# A minibinder against a bacterial YbjN domain-containing protein

Target sequence: MLARLQKIKEWLTALPCKATLDKEQKVLVVSLHEAILMIEARQYADEWLYLFTAPVSFYTRLTPELMRLLLSNSQHLHIGTPRVEEEGLYLRHTLFEDELNAQTLLKVVGNLAIASQNLTAHIISAFGGISPIEYFSRQR

Starting binder: GEKTYEEFSKEFFNFIVKLESRDRFSREELKKLIKEYLDFRKEFKKKFPEKFELLDSVYMGFFSEEEAKKELKELN

Folding the sequences together gives this model.
């Protein structure tokens, strides 16, 4: 698990991003400009899955209009599934091990970063809340 | 002073994020933004051609140079 994330960290040096491996939580935290991503590797039976999670916003009003938008609208999402949690909104994408290579990794990270930041701008403007950068800076 | 790769890459990212929300701009704002983006692409490609091609390929599917030129022509 950690060796797999270390390899991903090495591949990410090709992007203008900062990647930090949290060995305790077994997650690779990536910042690409203002976008934040978390990358995990999980084993199911004899197969590995790679989970990419990008927070979108925190403390956003969870109105029926927002829910309908997230459920009915995928035009902002070349990849990434919206997830609604109690405090935050996220995009998630999963790759099987045989899909992961240096090129697909960079494309997933780049596209998920663009999509999350675009959604951040729209959602905060229309439904309120704070950006992931602001949220995590308050946790310090 | 001359822009660094880090500055170019941040501007590229920000242009793409804005242009994916282009329905939020007036006609005149969008014309200006697209012209700035096309000029920016030329400058970035000239200064850091290999890194530009990498990032352009990574962000594929978001507002290509061809799409930007087509949209600018339709806005005139």

All structures and binding effects described here are computed predictions, not measurements.

## Helices 1 and 3 of the binder

Trial 1 introduces K10N/F13L/S57E, and the modelled interaction gets far weaker than that of the starting design, our initial reference. In that design, binder Phe13 on helix 1 lies against target Leu32, His33, Ala113, Ile114 and Gln117, and binder Lys10 also meets His33. Ser57, on helix 3, only grazes target Lys107. The variant cannot be placed reliably, so its contacts are unknown. Leucine may be too small to replace the ring, though the other substitutions could contribute.

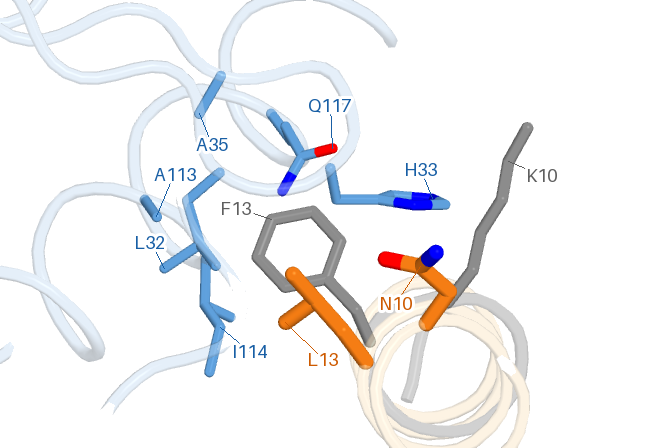
F13L and K10N near target Leu32, His33, Ala113, Ile114 and Gln117, with old side chains in gray, new ones in orange and target residues in blue. The close-ups each come from a single predicted structure, whose polar contacts are dashed; the text goes by what most predictions agree on, which may be fewer bonds.

With I16L/V58I/G61P in trial 2, the modelled interaction gets stronger, and this design becomes the reference. On helix 1, Leu16 keeps the contact with target Ile114. On helix 3, Ile58 meets target Leu15 and Leu106 as valine did, and its extra carbon may fill that hydrophobic patch better. Pro61 gives up glycine's backbone hydrogen bond to target His78. Nearby, the backbone of binder Met60 gains a bond to target Asn111, while binder Phe62 leaves Asn111 and Ile114. These exchanges do not single out a cause.

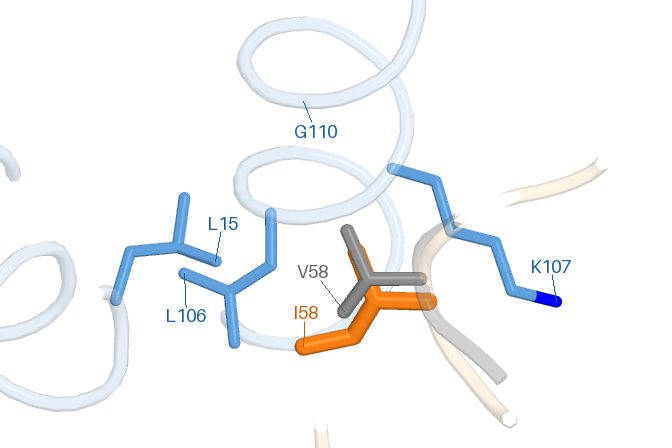
V58I beside target Leu15, Leu106, Lys107 and Gly110.

Trial 3, M60K/F62T on helix 3, strengthens the modelled interaction again and supplies the new reference. Met60 rested on target Lys107 and bonded to Asn111, whereas Lys60 has no persistent partner. Phe62 lay against target His78; Thr62 instead hydrogen-bonds to Asn111 and touches Ile114. Threonine's hydroxyl and methyl seem well matched to an amide beside a hydrophobic side chain, although its effect is not separated from that of Lys60.

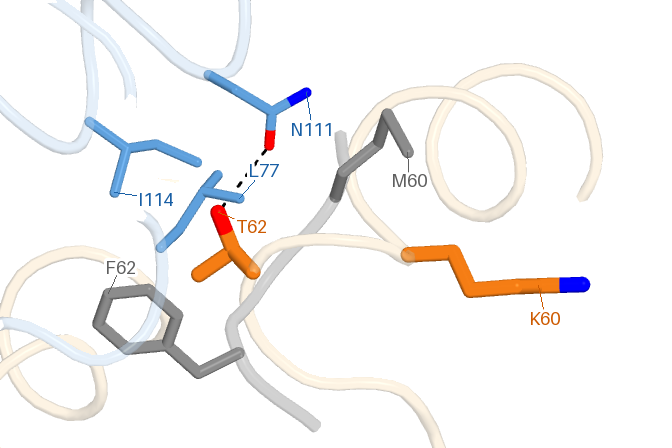
F62T and M60K near target Leu77, Asn111 and Ile114, with the old binder superimposed on the new pose.

## The end of helix 1, the loop and the Pro16 edge

Trial 4 tests K10N/E20N/D23E, which leaves the modelled interaction much weaker. Binder Glu20, at the end of helix 1, hydrogen-bonded to the backbone of target Leu77. Asn20 touches Leu77, Ile114 and Asn118 but lacks that bond, perhaps because it is shorter. Asn10 still reaches target His33, and loop residue 23 merely shifts its glancing contact from target His76 to Ser74 and Gln75. The backbone bond from binder Ser9 to His33 also disappears, so the loss may have several sources.

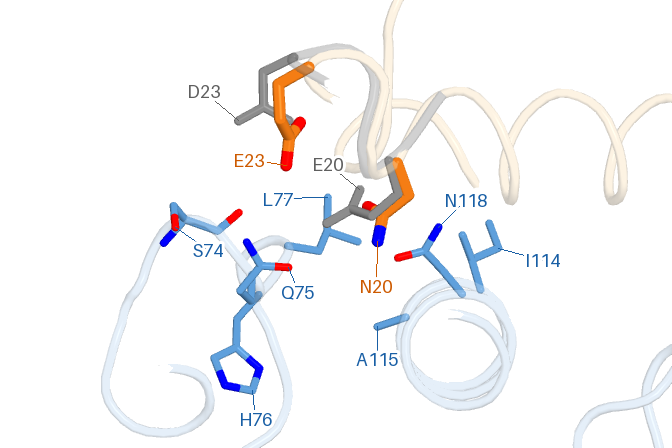
E20N and D23E with target Ser74, Gln75, His76, Leu77, Ile114 and Asn118.

The modelled interaction also weakens sharply with Y5A/R22T/I58V in trial 5. Binder Tyr5, early in helix 1, covered target Pro16, and Arg22 in the loop lay against target His76. Neither smaller replacement holds a contact. Val58 keeps isoleucine's partners, but hydrogen bonds from binder Ser9 to target His33 and binder Ser21 to target His122 are lost. Aromatic rings pack well on proline, so removing Tyr5 is one plausible cost.

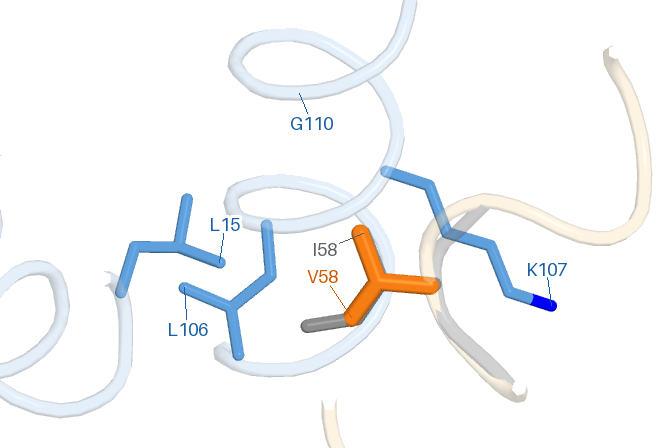
I58V beside target Leu15, Leu106, Lys107 and Gly110.

Trial 6 combines S9E/F13M/S21V; the modelled interaction gets far weaker, with no dependable binding arrangement. In the reference, Ser9 on helix 1 sits against target Pro16 and His33, and Ser21 in the loop hydrogen-bonds to target Asn118 and His122. Glutamate may crowd the first site, valine has no hydroxyl for the second, and flexible methionine lacks the flat face of binder Phe13. Any of these could matter.

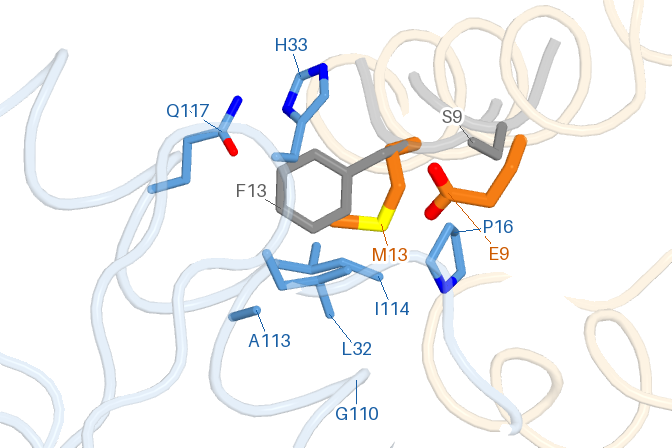
F13M and S9E near target Pro16, Leu32, His33, Ala113, Ile114 and Gln117.

In trial 7, L16I/S21I/L54I weakens the modelled interaction greatly. Binder Ile16 still meets target Ile114, but Ile21 trades serine's bonds to Asn118 and His122 for contact with target His76. On helix 3, Ile54 only brushes target Ala14, where leucine packed, and Leu106. Binder Glu20 now bonds to Asn118, yet binder Phe13 leaves target Leu32 and binder Arg24 leaves His122. Losses this scattered suggest a slightly altered fit across the interface.

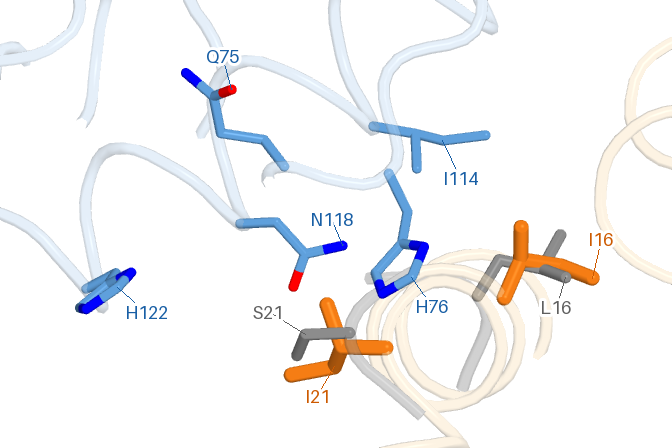
S21I and L16I with target Gln75, His76, Ile114, Asn118 and His122.

## The patch around target Ile114 and Asn118

Trial 8 makes Y5L/F13W/E20D on helix 1, and the modelled interaction becomes much weaker. Trp13 keeps all of phenylalanine's partners and adds a hydrogen bond to target Gln117. Leu5, however, loses target Pro16, and Asp20 swaps the bond to the target's Leu77 backbone for one to Asn118. The backbones of binder Ser9 and Val17 lose their bonds to His33 and Asn118, while binder Lys51 and Thr62 gain bonds to target Ala14 and Asn111. New hydrogen bonds evidently need not improve a design, and tryptophan itself cannot be judged here.

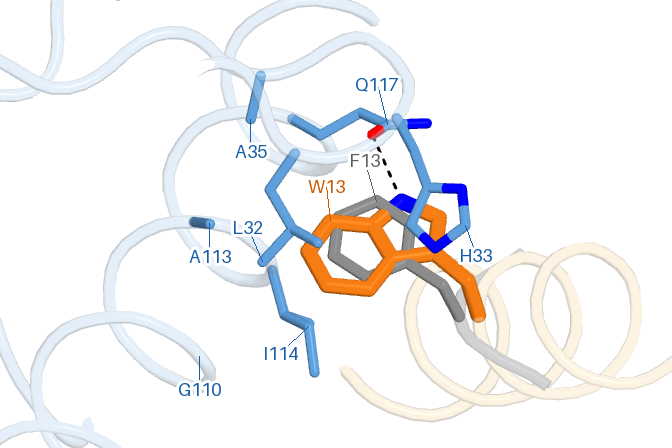
F13W among target Leu32, His33, Ala35, Gly110, Ala113, Ile114 and Gln117.

F13Y/R22Y/R24Y, in trial 9, leaves the modelled interaction essentially unchanged, and the reference stays. Tyr13 preserves the ring's contacts and adds hydrogen bonds to target Gln117 and the backbone of Ala113. In the loop, Tyr22 and Tyr24 rest on target His76 and His122, as the arginines did. Binder Ser9 loses its bond to His33, which may offset any gain, as may the cost of burying a hydroxyl. Tyrosine appears tolerated at position 13.

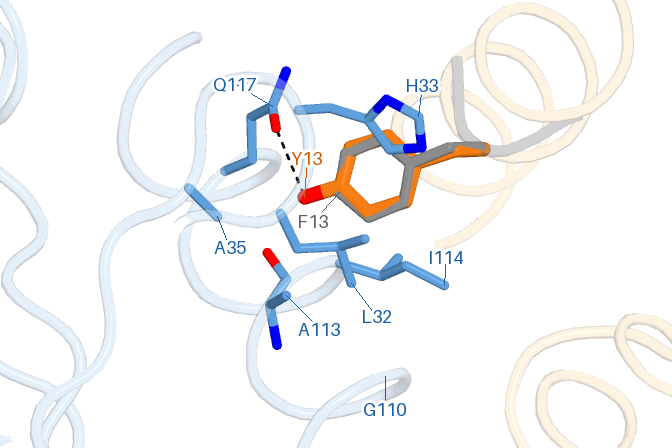
F13Y among target Leu32, His33, Gly110, Ala113, Ile114 and Gln117.

Trial 10 brings E20Y/S21D/E66K, and the modelled interaction gets stronger, making this the reference. Where binder Glu20 bonded to target Leu77 and touched Asn118, Tyr20 spreads across Leu77, His78, Ile114, Ala115 and Asn118 and hydrogen-bonds to the His78 backbone. Asp21 gives up serine's bonds and only skims target His76 and Asn118, so those bonds are dispensable here. Residue 66, on helix 4, has no lasting contact before or after. Tyr20 is the likeliest source of the gain, pairing hydrophobic burial with a polar anchor, but it is not tested alone.

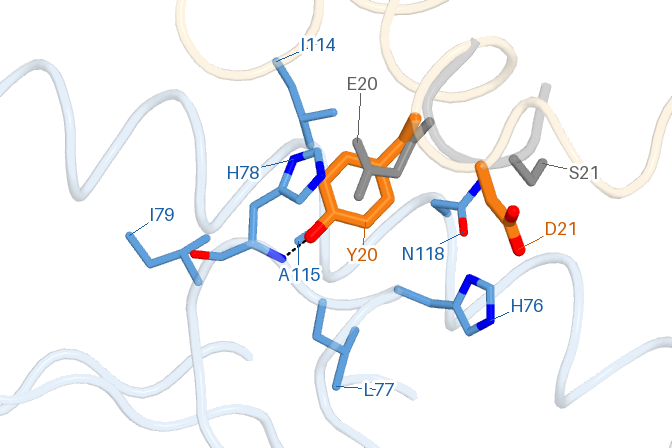
E20Y and S21D with target His76, Leu77, His78, Ile114, Ala115 and Asn118.

For S9K/Y20H/L54Y in trial 11, the modelled interaction is far weaker and no reliable complex emerges. Histidine is shorter and more polar than binder Tyr20 and may fail to span its site between target His78 and Ile114. Lysine puts a long, charged chain where binder Ser9 met target Pro16 and His33, and tyrosine adds bulk where binder Leu54 skimmed target Ala14. Without a trustworthy structure, these explanations remain guesses.

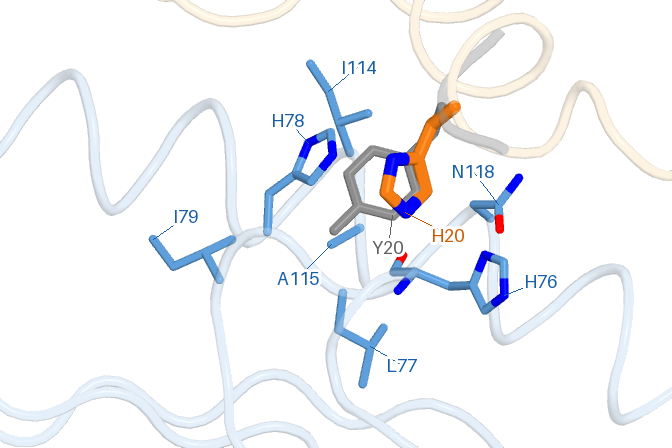
Y20H near target Leu77, His78, Ile114, Ala115 and Asn118, with the variant superimposed on the earlier design's pose.

Trial 12, F13D/P61V, causes a large weakening of the modelled interaction. Asp13 touches target His33 and bonds to Gln117, but abandons Leu32, Ala113 and Ile114; a small carboxylate is probably a poor cover for these hydrophobic residues. Binder Pro61, which in this reference rests on target Asn111, gives way to a valine whose backbone bonds to His78. Binder Leu55, Ile58 and Thr62 also lose contact with target Pro16, Leu15 and Ile114, respectively, despite new polar contacts elsewhere.

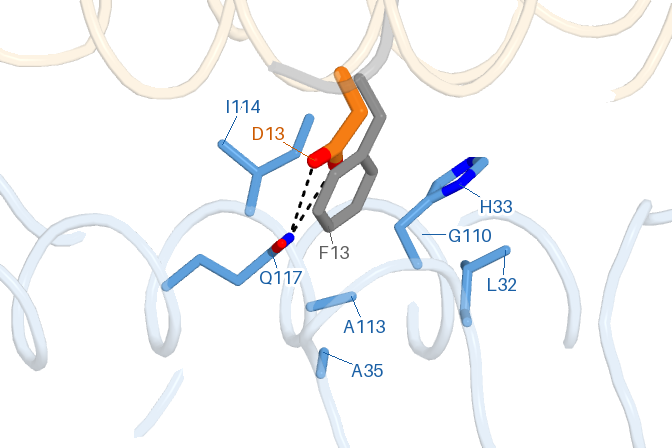
F13D among target Leu32, His33, Ala113, Ile114 and Gln117.

## The face from target Leu15 to Ala113

With R24M/L55I/I58E in trial 13, the modelled interaction gets much weaker and the binder's placement becomes uncertain. Binder Ile58 sat against target Leu15 and Leu106, where a glutamate charge would probably be costly to bury. Methionine cannot reproduce the hydrogen bond from binder Arg24 to target His122, and isoleucine changes the shape that binder Leu55 presented to target Pro16.

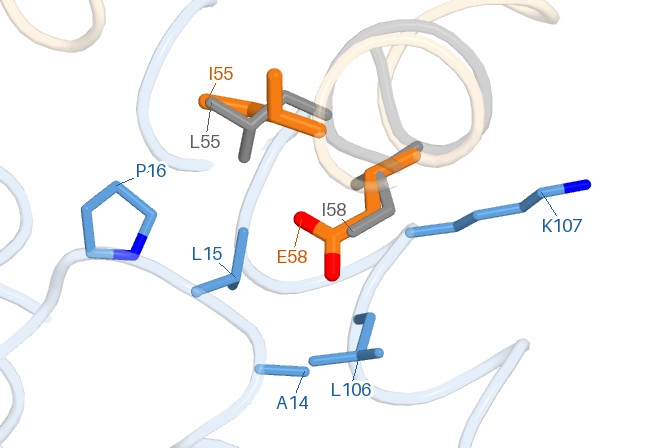
I58E and L55I near target Ala14, Leu15, Pro16, Leu106 and Lys107, with the variant superimposed on the earlier design's pose.

Trial 14 alters helix 3 with Y59N/P61D/T62S, and the modelled interaction drops steeply. Binder Tyr59 covered target Gly110 and Ile114, while Asn59 holds no contact. Glycine leaves room for a ring to approach the target helix, a space asparagine probably cannot fill. Ser62 loses threonine's hold on target Asn111 and Ile114, and binder Phe13 slips off Ala113 and Gln117. Asp61 forms a salt bridge with target Lys107, but this does not rescue the combination.

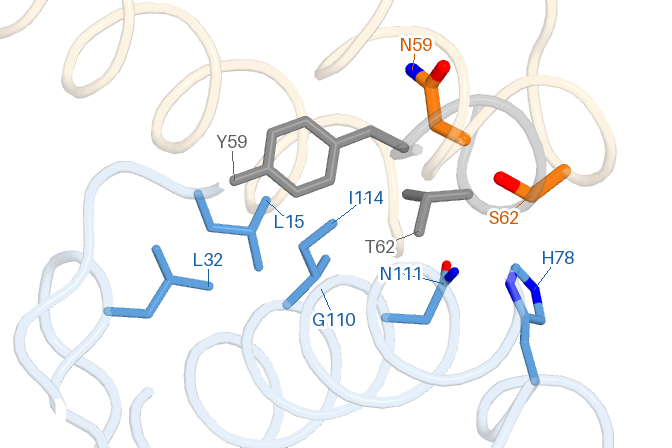
Y59N and T62S with target His78, Gly110, Asn111 and Ile114.

A far weaker modelled interaction follows L55W/Y59Q in trial 15. Gln59 only grazes target Asn111, leaving the tyrosine's contacts with Gly110 and Ile114 behind. Trp55 keeps target Pro16 and reaches Leu32, while binder Phe13 loses Leu32, suggesting that the larger ring intrudes on its neighbour. Binder Ile58 also leaves target Leu15, and binder Thr62 loses its bond to Asn111. Both crowding and the missing tyrosine may contribute.

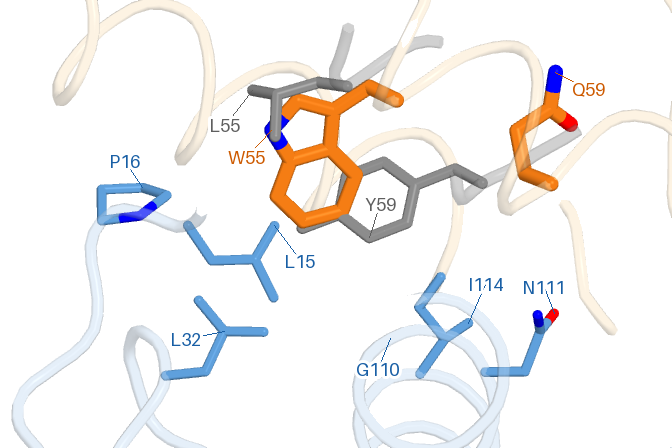
Y59Q and L55W with target Leu15, Pro16, Leu32, Gly110, Asn111 and Ile114.

Trial 16 tests F13S/D23H/L54Y, and the modelled interaction weakens greatly. Of phenylalanine's partners, Ser13 retains only target His33. Binder His23 now lies against target His76, and binder Tyr54 against Ala14 and Leu106, both fuller contacts than before, though binder Ile58 loses Leu15. Added packing at the margins apparently cannot replace the central ring.

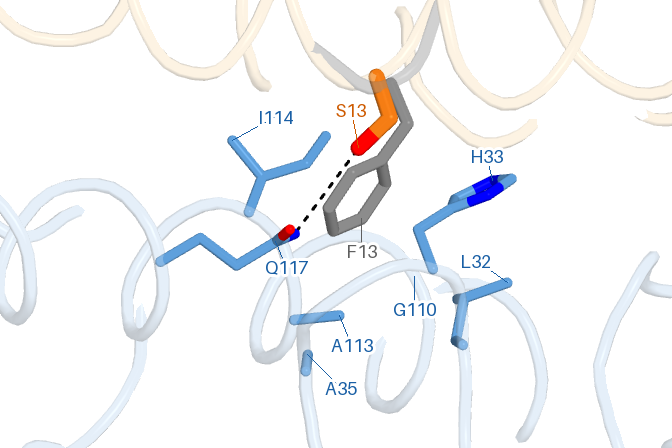
F13S among target Leu32, His33, Ala113, Ile114 and Gln117.

In trial 17, S9N/I58Q makes the modelled interaction far weaker, with no convincing placement of the binder. Glutamine puts a polar amide where binder Ile58 met target Leu15 and Leu106, so even an uncharged polar group may be unwelcome there. Asparagine also enlarges binder Ser9 beside target Pro16 and His33. Every variant replacing that serine has lacked a reliable structure, though each carries other substitutions.

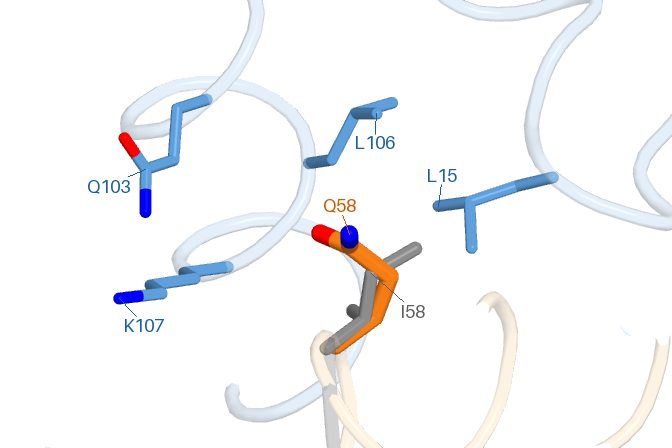
I58Q beside target Leu15, Gln103, Leu106 and Lys107.

## What the target wants from a binder

The best design is that of trial 10, carrying I16L/E20Y/S21D/V58I/M60K/G61P/F62T/E66K. Its modelled interaction is far stronger than the starting design's, and its interface is predicted with confidence.

Final binder: GEKTYEEFSKEFFNFLVKLYDRDRFSREELKKLIKEYLDFRKEFKKKFPEKFELLDSIYKPTFSEKEAKKELKELN

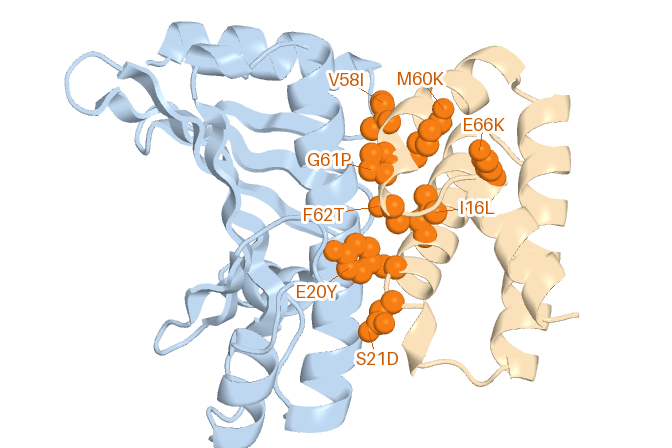
The final complex, with the target in pale blue, the binder in pale orange and side chains that differ from the start as orange spheres.

The predictions favor hydrophobic cover around target Ile114, with hydrogen bonds alongside it. Since substitutions always come in groups, each preference is an inference. On binder helix 1, they favor phenylalanine or tyrosine at 13 against target Leu32, Ala113 and Ile114, aliphatic Leu16 and Val17 beside Ile114, and Tyr20 reaching the target's His78 backbone. Binder Tyr5 and a small Ser9 suit the edge at target Pro16 and His33, while binder Arg24 meets target His122.

On helix 3, they favor Leu55 against target Pro16, Ile58 against Leu15 and Leu106, Tyr59 over Gly110 and Ile114, and Pro61 and Thr62 at target Asn111. They disfavor non-aromatic residues at binder position 13, polar ones at 58, small replacements for the tyrosines at 5, 20 and 59, and larger side chains at 9. An extra hydrogen bond or salt bridge is not expected to repay the loss of this central packing.